A lone tryptophan, set in a helix among lysines, a histidine and a valine, was the most distinctive residue of the site studied here. It belongs to the type II restriction modification transcriptional control protein of Mesomycoplasma ovipneumoniae, against which an antibody Fv was mutated one position at a time. The structures and outcomes described below came from a computational model, and although plausible, they have not been checked by experiment.

Target sequence: MKISYKPLWHMLVERKMNKEDLKKASGISSNIVARMGKDESVSLETIVKICTALDCKIEEVVEIIRDTKI

Starting Fv: VH: EVQLVESGGGLVQPGGSLRLSCAASGFDLGFQFMHWVRQAPGKGLEWVAYIIPNIDFTDYADSVKGRFTISADTSKNTAYLQMNSLRAEDTAVYYCSRDNMQDHGMHGLAYWGQGTLVTVSS VL: DIQMTQSPSSLSASVGDRVTITCRASQATGRRLAWYQQKPGKAPKLLIYAADNLQSGVPSRFSGSGSGTDFTLTISSLQPEDFATYYCQSIRGNYTFGQGTKVEIK

Backbone model:
């Protein structure tokens, strides 16, 4: 199981936002943004802050990539 | 009009290096997913890397990770692919491409350059 | 990584035939799948995005279907200019292409 934040990055591009814009809107730290850029896990509270700030759903921020089966 | 023009391909020995350029016009490169895709002679397409210039995130195919570096200079509206430790299997036409920023990232690669040939041979 | 398997690897068909090419993903991509056409010596051309949306400028004889793991590109009435190789691509996870399907006109 791997986490992907590509949905978030696509949304930032669509809204013409950079990393600083995301941090200012959501209140998340530079370290959290860096972890998300490496597809590392973050707290559900972090996801809530992002969804609230961007007025979006969790599936527009994160997706799960499973191991190959079937 | 959107245009992508690749350059910098050529003949290089194994273990050598090349830097490819992708000059973009008709759009601001900073707000895009910019990709490199390659195609070995007579073979299929292989995704290589992307960059999102304004947030400076990158990703790479496992086959090139650690050897290739994608970058962008938004002031020149140009993306780059630095290729180091080149191997014979890196011989391919290299395309730069931009995705079709629609439908929350469910779009494909709508814009392509003409490609630039990289030949890695002794 | 998501692996994409196309079928068939090649086919021959006559002008006017209905052609079907399939693409199977090793895990669900949802609707995040694209189809491309590539003619010899040319860059690929996007045909279908989001599994079933026709890209602007692409003839209506092309259509896509499917969601999840199994996807189909259909050419309803094959034309001489449709001689090309077709690729599917996952837009989920890594951006993996299928191995391609070569369509030859008889």
């Amino acid at each position: 199981m791997k986490i992907s934040y590509k949905p978030l990055w696509h949304m930032l591009v669509e809204r013409k936002m950079n990393k600083e814009d995301l941090k200012k809107a959501s209140g998340i730290s530079s370290n959290i943004v860096a972890r998300m850029g490496k597809d590392e896990s973050v707290s559900l509270e972090t996801i809530v802050k992002i969804c609230t700030a961007l007025d979006c759903k969790i599936e527009e921020v994160v997706e799960i990539i499973r191991d190959t089966k079937i | 009009e959107v245009q992508l023009v690749e350059s910098g391909g050529g003949l290089v020995q194994p273990g050598g290096s090349l830097r490819l350029s992708c000059a973009a016009s008709g759009f601001d490169l900073g707000f895009q997913f910019m990709h490199w895709v390659r195609q070995a002679p007579g073979k299929g397409l292989e995704w290589v890397a992307y960059i999102i210039p304004n947030i400076d995130f990158t990703d790479y195919a496992d086959s090139v990770k650690g050897r290739f570096t994608i970058s962008a200079d938004t002031s020149k509206n140009t993306a780059y692919l630095q290729m180091n430790s080149l191997r014979a299997e890196d011989t391919a036409v290299y395309y730069c491409s931009r995705d079709n920023m629609q439908d929350h990232g469910m779009h494909g690669l709508a814009y392509w350059g003409q490609g630039t040939l990289v030949t890695v041979s002794s | 990584d998501i692996q994409m398997t196309q079928s068939p690897s090649s086919l021959s068909a006559s002008v006017g035939d209905r052609v079907t090419i399939t693409c199977r993903a090793s895990q669900a991509t949802g609707r995040r799948l694209a189809w491309y056409q590539q003619k010899p010596g040319k860059a690929p051309k996007l045909l279908i995005y989001a599994a079933d949306n026709l890209q602007s400028g692409v003839p209506s004889r092309f259509s896509g279907s499917g969601s999840g793991t199994d996807f189909t590109l259909t050419i309803s009435s094959l034309q001489p200019e449709d001689f090309a190789t077709y690729y599917c691509q996952s837009i989920r996870g890594n951006y993996t292409f299928g191995q391609g399907t070569k369509v030859e006109i008889k």

Residues are numbered sequentially along each chain, not by an antibody scheme. In the starting model, the heavy-chain loops covered the target helix bearing K6, W9, H10, V13 and E14, along with the stretch from K16 to K19. The light-chain loops also met target K6, and extended over the target's strand and loop from E63 to R66. Each round was compared with the baseline, meaning the best design up to that point.

The first round introduced light-chain R92→P in CDR-L3, and the variant was predicted to bind more weakly. The arginine had lain against target E63 and I65, forming a salt bridge with E63 and a hydrogen bond to the backbone of I64. The proline could not be placed reliably, so its contacts remained uncertain. It has neither the charge nor the hydrogen-bond donors of arginine, which probably accounted for the loss. The starting design remained the baseline.

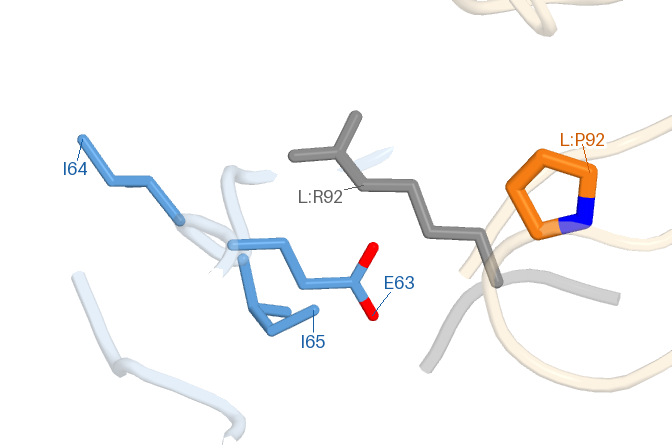
Light-chain R92→P beside target E63, I64 and I65, with the old side chain in gray, the new one in orange and target residues in blue. Here and below, any dashes link polar atoms that lie close in one sampled model; a bond that most other predictions lack is treated as absent in the text.

Heavy-chain F31→Y, in CDR-H1, came next and left predicted binding essentially unchanged. Both rings rested against target K16, and the added hydroxyl found no partner. An aromatic face can lie along the hydrocarbon part of a lysine, and either residue apparently served that purpose. The phenylalanine was kept.

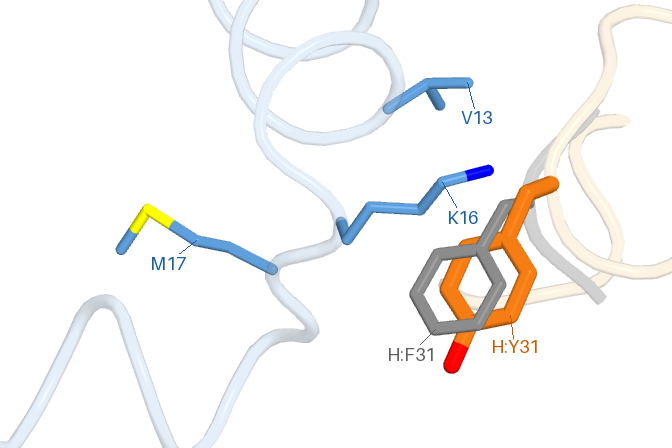
Heavy-chain F31→Y with target V13, K16 and M17.

In the third round, heavy-chain F57→E in CDR-H2 gave a design predicted to bind far more tightly. The phenylalanine had made only packing contacts, with target W9, K19 and G37. The glutamate gave up G37 but stayed against the other two, adding a hydrogen bond to W9 and a salt bridge with K19. A carboxylate suits this pair because it can accept a hydrogen bond from the indole NH while countering the lysine's charge, and that was the likely source of the gain. Nearby, heavy-chain I55 exchanged target N18 for L12 and V13, and heavy-chain F31 reached target M17. The mutation was carried forward as the new baseline.

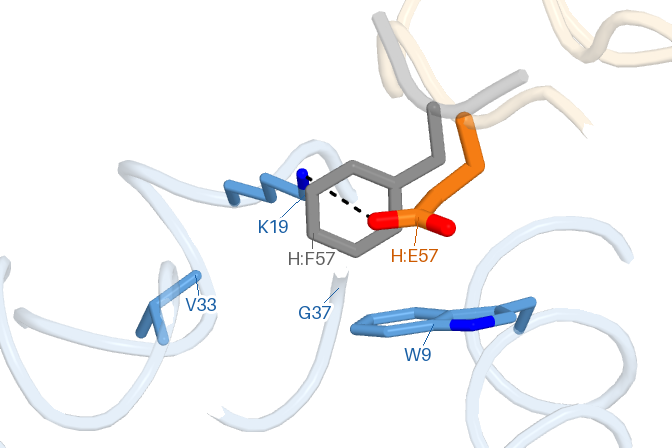
Heavy-chain F57→E among target W9, K19, V33 and G37.

With heavy-chain D99→E, in CDR-H3, the Fv was predicted to bind about as tightly as before. The aspartate had only grazed target H10, and the glutamate did no more despite its extra methylene. The baseline did not change.

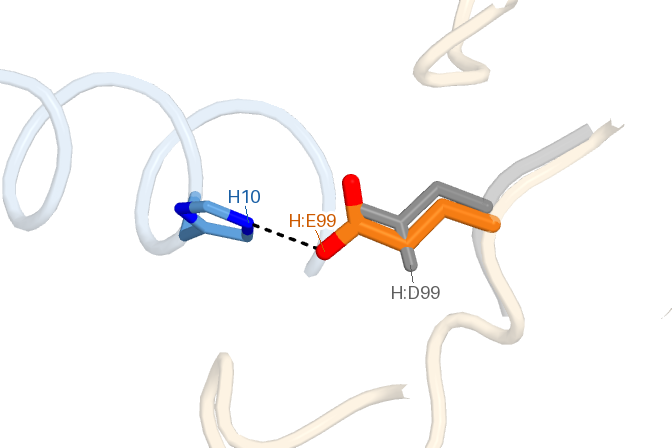
Heavy-chain D99→E near target H10.

The fifth round made heavy-chain F33→Q in CDR-H1, for which much weaker binding was predicted. The phenylalanine had spanned target W9, H10 and V13 on the face of the helix, whereas the glutamine made only glancing contact with H10. A flexible polar side chain was presumably a poor substitute for a broad ring over this largely aromatic and aliphatic surface. The mutation was discarded.

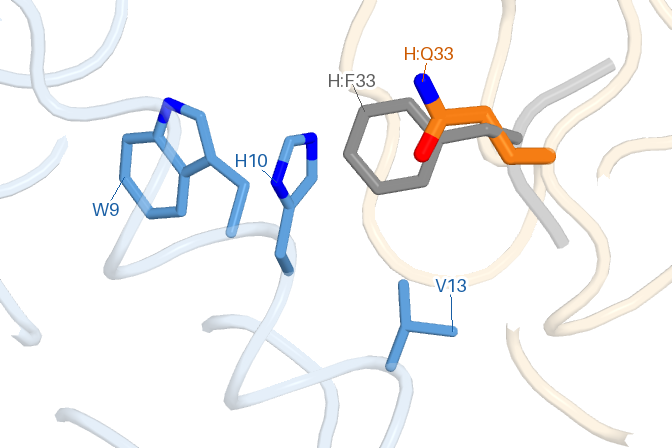
Heavy-chain F33→Q facing target W9, H10 and V13.

Heavy-chain H104→G, in CDR-H3, made no appreciable difference to predicted binding. The histidine's hydrogen bond to target E14 disappeared, and the glycine formed no lasting contact. Elsewhere, however, heavy-chain H107 settled against target H10 and hydrogen-bonded to it, while light-chain Q27 gained a hydrogen bond to the backbone of target I64. These gains may have offset the loss, or the original bond may have contributed little. The histidine stayed in the baseline.

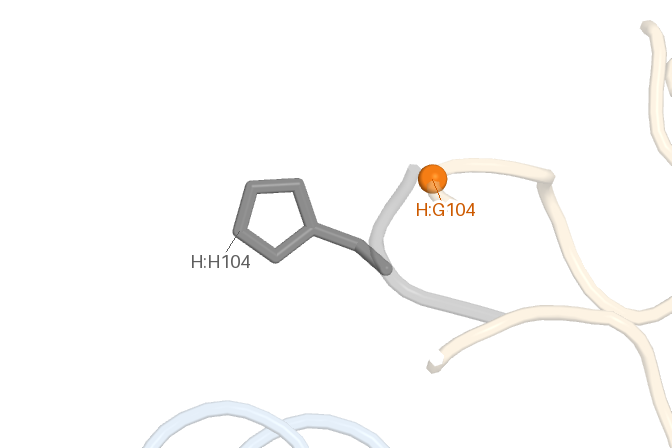
Heavy-chain H104→G, with the old binder superimposed on the new pose and no target residue near enough to be drawn.

In the seventh round, the heavy-chain D59→W variant was predicted to bind far more weakly. This CDR-H2 aspartate had sat against target K6 and formed a salt bridge with it. The tryptophan contacted target D39 instead, and heavy-chain F33 lost its contact with target W9. Removal of the charge pair and disturbance by the bulky indole could both have contributed, and this one substitution could not separate them. The aspartate was retained.

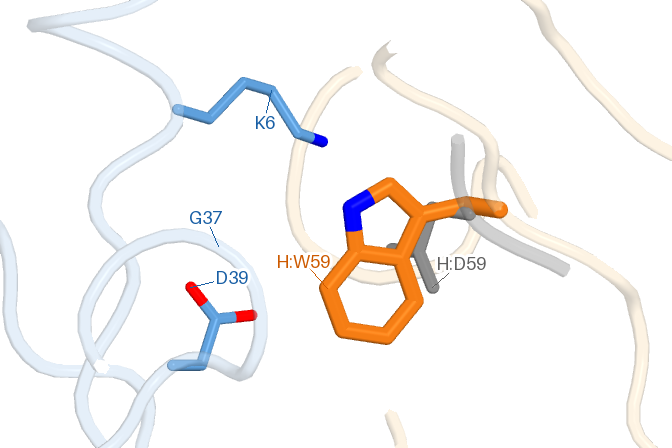
Heavy-chain D59→W with target K6, G37 and D39.

The eighth round introduced heavy-chain M101→T in CDR-H3, and the design was predicted to bind more tightly. Threonine touched the same target residues as methionine, H10 and V13, so the differences lay among its neighbours. Heavy-chain Q102 gained a hydrogen bond to the backbone of target V13 and a contact with K16, and heavy-chain H107 gained a hydrogen bond to target H10. The shorter, β-branched side chain may have let the loop sit more favorably against the helix. This design, which also carried heavy-chain E57, became the baseline.

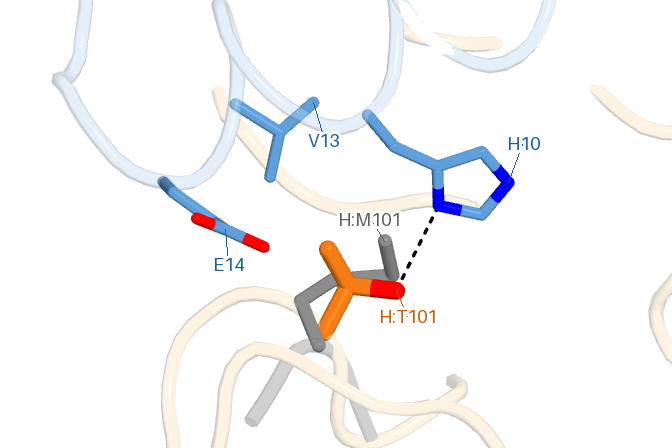
Heavy-chain M101→T beside target H10, V13 and E14.

Heavy-chain N54→L, in CDR-H2, was then predicted to weaken binding greatly. The asparagine had merely brushed target N18, while the leucine lay against K16, M17 and N18. Heavy-chain I55 also gained contacts with target W9 and N18 and a backbone hydrogen bond to K19. Heavy-chain F31, however, lost exactly the residues that the leucine acquired. The leucine seemed to have displaced the ring from its patch, and the added contacts evidently did not compensate. The mutation was not adopted.

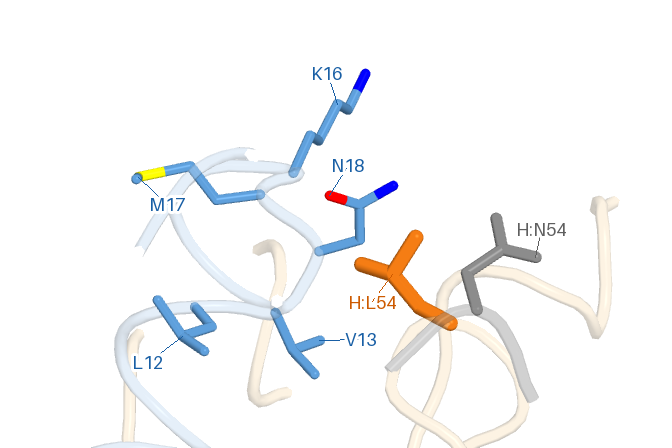
Heavy-chain N54→L with target L12, V13, K16, M17 and N18.

In the tenth round, heavy-chain F31→S produced a variant expected to bind more weakly. The phenylalanine had covered target K16, M17 and N18, but the serine left that loop and only skimmed V13. Light-chain Q27 gained a hydrogen bond to the backbone of target I64, without making up the difference. Serine was probably too small to replace the ring, and the baseline stood.

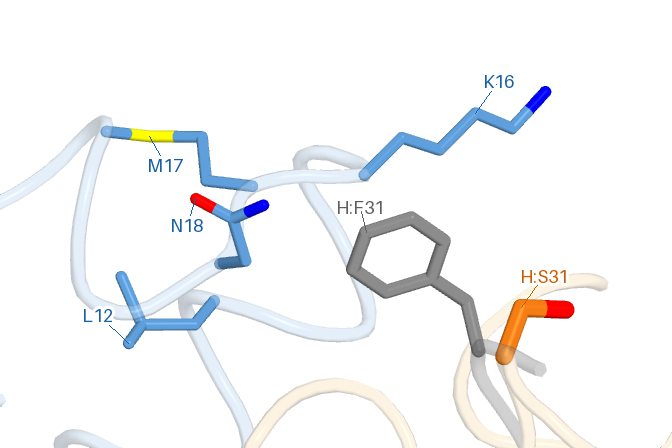
Heavy-chain F31→S near target L12, K16, M17 and N18.

After heavy-chain F33→L, the Fv was predicted to bind far more weakly. Leucine kept the ring's contacts with target H10 and V13, so its own partners did not explain the result. Around it, heavy-chain T101 lost contact with target H10, heavy-chain H107 lost its hydrogen bond to the same residue, and heavy-chain D59 came close to the like-charged target D39. There were also gains, between heavy-chain I52 and target W9 and between light-chain Q27 and the backbone of target I64. Together with the glutamine result, this suggested that the position needed a flat ring and that hydrophobicity alone was insufficient. The phenylalanine remained.

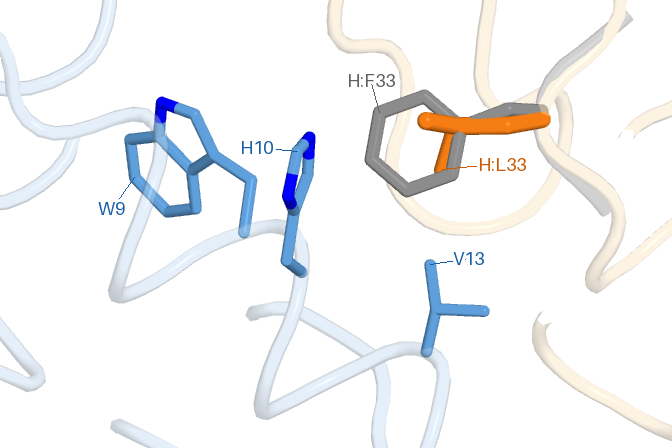
Heavy-chain F33→L facing target W9, H10 and V13.

The twelfth round, heavy-chain E57→F, restored the starting residue and was predicted to make binding much weaker. The ring again lay against target W9, K19 and G37, without the hydrogen bond to W9 or the salt bridge with K19. Heavy-chain I55 gained a backbone hydrogen bond to target K19 but lost V13, and heavy-chain D59 approached target D39. The reversal supported the earlier inference that polar pairing mattered here, now with heavy-chain T101 present. The glutamate was kept.

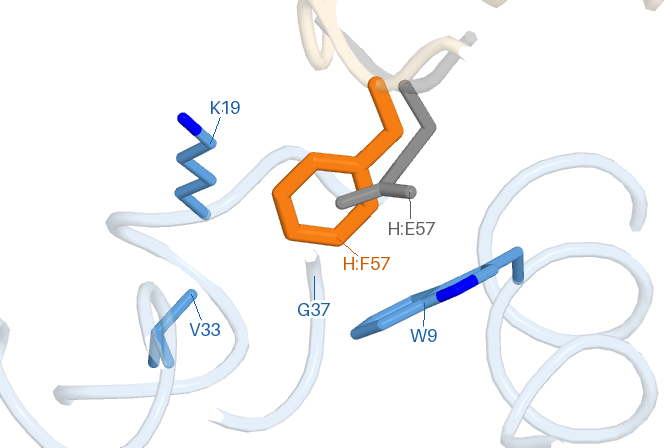
Heavy-chain E57→F among target W9, K19, V33 and G37.

For heavy-chain F33→Y, predicted binding was on a par with the baseline. The tyrosine stayed against target V13 and replaced packing against H10 with a hydrogen bond to its backbone. Heavy-chain G105 added a backbone hydrogen bond to target H10, while heavy-chain Q102 lost contact with target K16. That tyrosine was tolerated where glutamine and leucine were not strengthened the case for an aromatic ring. It brought no clear advantage, however, and was not carried forward.

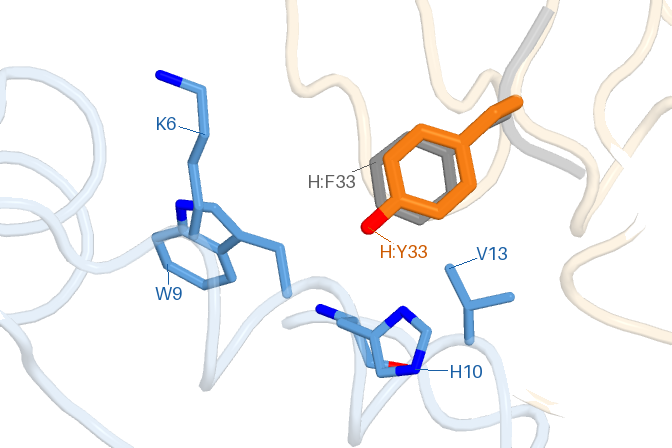
Heavy-chain F33→Y with target K6, W9, H10 and V13.

In the fourteenth round, the heavy-chain F31→E variant was predicted to bind more weakly. Although target K16 offered a possible charge partner, no salt bridge formed. Like serine, the glutamate lost target K16, M17 and N18 and scarcely reached V13. Heavy-chain I55 also lost target V13, while light-chain Q3 met target I70 and light-chain Q27 hydrogen-bonded to the backbone of target I64. The substitutions at this position were all consistent with a preference for a large ring, and the baseline was unchanged.

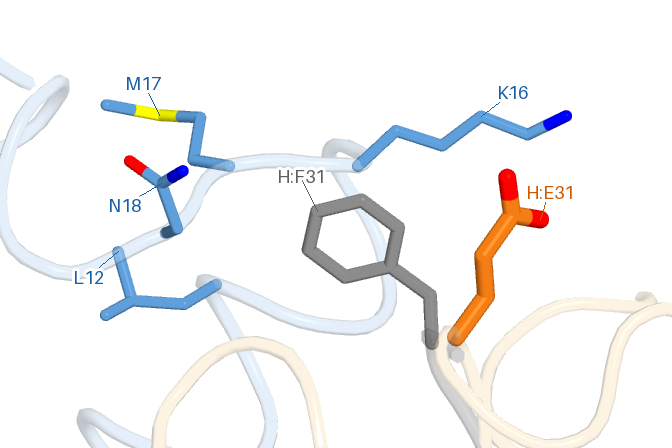
Heavy-chain F31→E near target L12, K16, M17 and N18.

Light-chain Q27→L, in CDR-L1, led to weaker predicted binding. Both side chains rested against target R66, but only the glutamine could hydrogen-bond to its backbone. With no other contact changing, loss of that bond was the simplest explanation. The glutamine was retained.

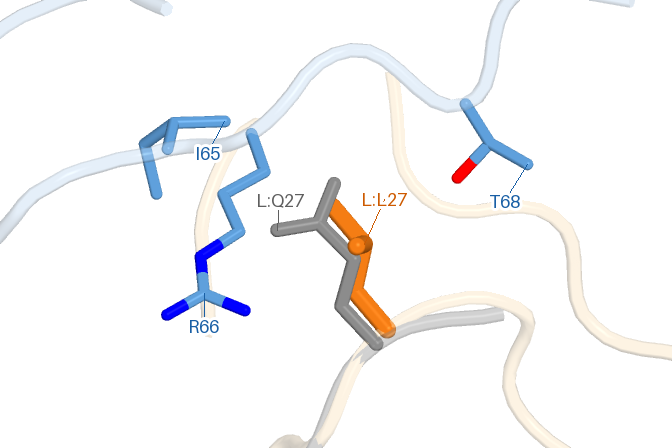
Light-chain Q27→L beside target I65, R66 and T68.

The sixteenth round made light-chain Y95→W in CDR-L3, and the design was predicted to bind more weakly. The tyrosine had lain along target K6, whereas the tryptophan made only marginal contact with K6 and H10. The effect extended across the Fv: heavy-chain T101 lost target H10, and heavy-chain Q102 lost both its hydrogen bond to the backbone of target V13 and its contact with K16. The larger ring may have fitted poorly and unsettled CDR-H3. It was not adopted.

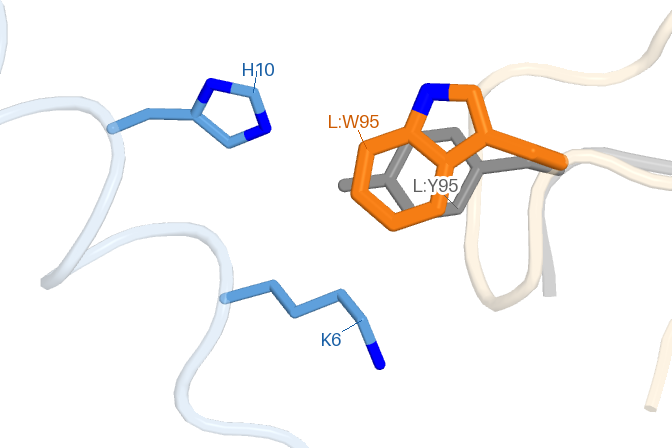
Light-chain Y95→W with target K6 and H10.

The best design overall was therefore that of the eighth round, carrying heavy-chain F57→E and M101→T. It was predicted to bind far more tightly than the starting Fv, and its interface was modelled with confidence.

Final Fv: VH: EVQLVESGGGLVQPGGSLRLSCAASGFDLGFQFMHWVRQAPGKGLEWVAYIIPNIDETDYADSVKGRFTISADTSKNTAYLQMNSLRAEDTAVYYCSRDNTQDHGMHGLAYWGQGTLVTVSS VL: DIQMTQSPSSLSASVGDRVTITCRASQATGRRLAWYQQKPGKAPKLLIYAADNLQSGVPSRFSGSGSGTDFTLTISSLQPEDFATYYCQSIRGNYTFGQGTKVEIK

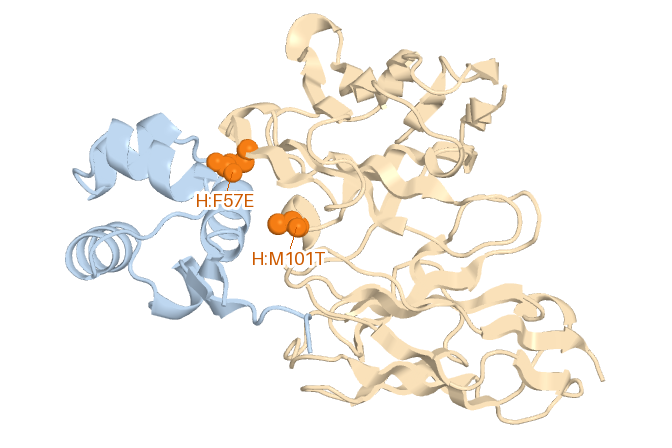
The whole final complex, with the target in pale blue, the binder in pale orange and the side chains from heavy-chain F57→E and M101→T as orange spheres.

Taken together, the predictions favored acidic side chains opposite two of the target's lysines: glutamate at heavy-chain 57 for K19 and the neighbouring W9, and aspartate at heavy-chain 59 for K6. They favored phenylalanine or tyrosine at heavy-chain 33, over target H10 and V13, and at heavy-chain 31, against the target's K16 loop. Threonine was preferred to methionine at heavy-chain 101, apparently because it helped adjacent residues hydrogen-bond to the helix. Light-chain R92 supplied a positive charge for target E63, light-chain Q27 an amide for the backbone of target R66, and light-chain Y95 a suitably sized ring for target K6. Heavy-chain 99 and 104 were indifferent to the substitutions tried. The predictions disfavored replacing the paired acids with aromatics, removing either CDR-H1 ring, giving up the light-chain hydrogen bonds to the target backbone, and adding bulk at heavy-chain 54 or light-chain 95, where it came at the expense of other residues' contacts.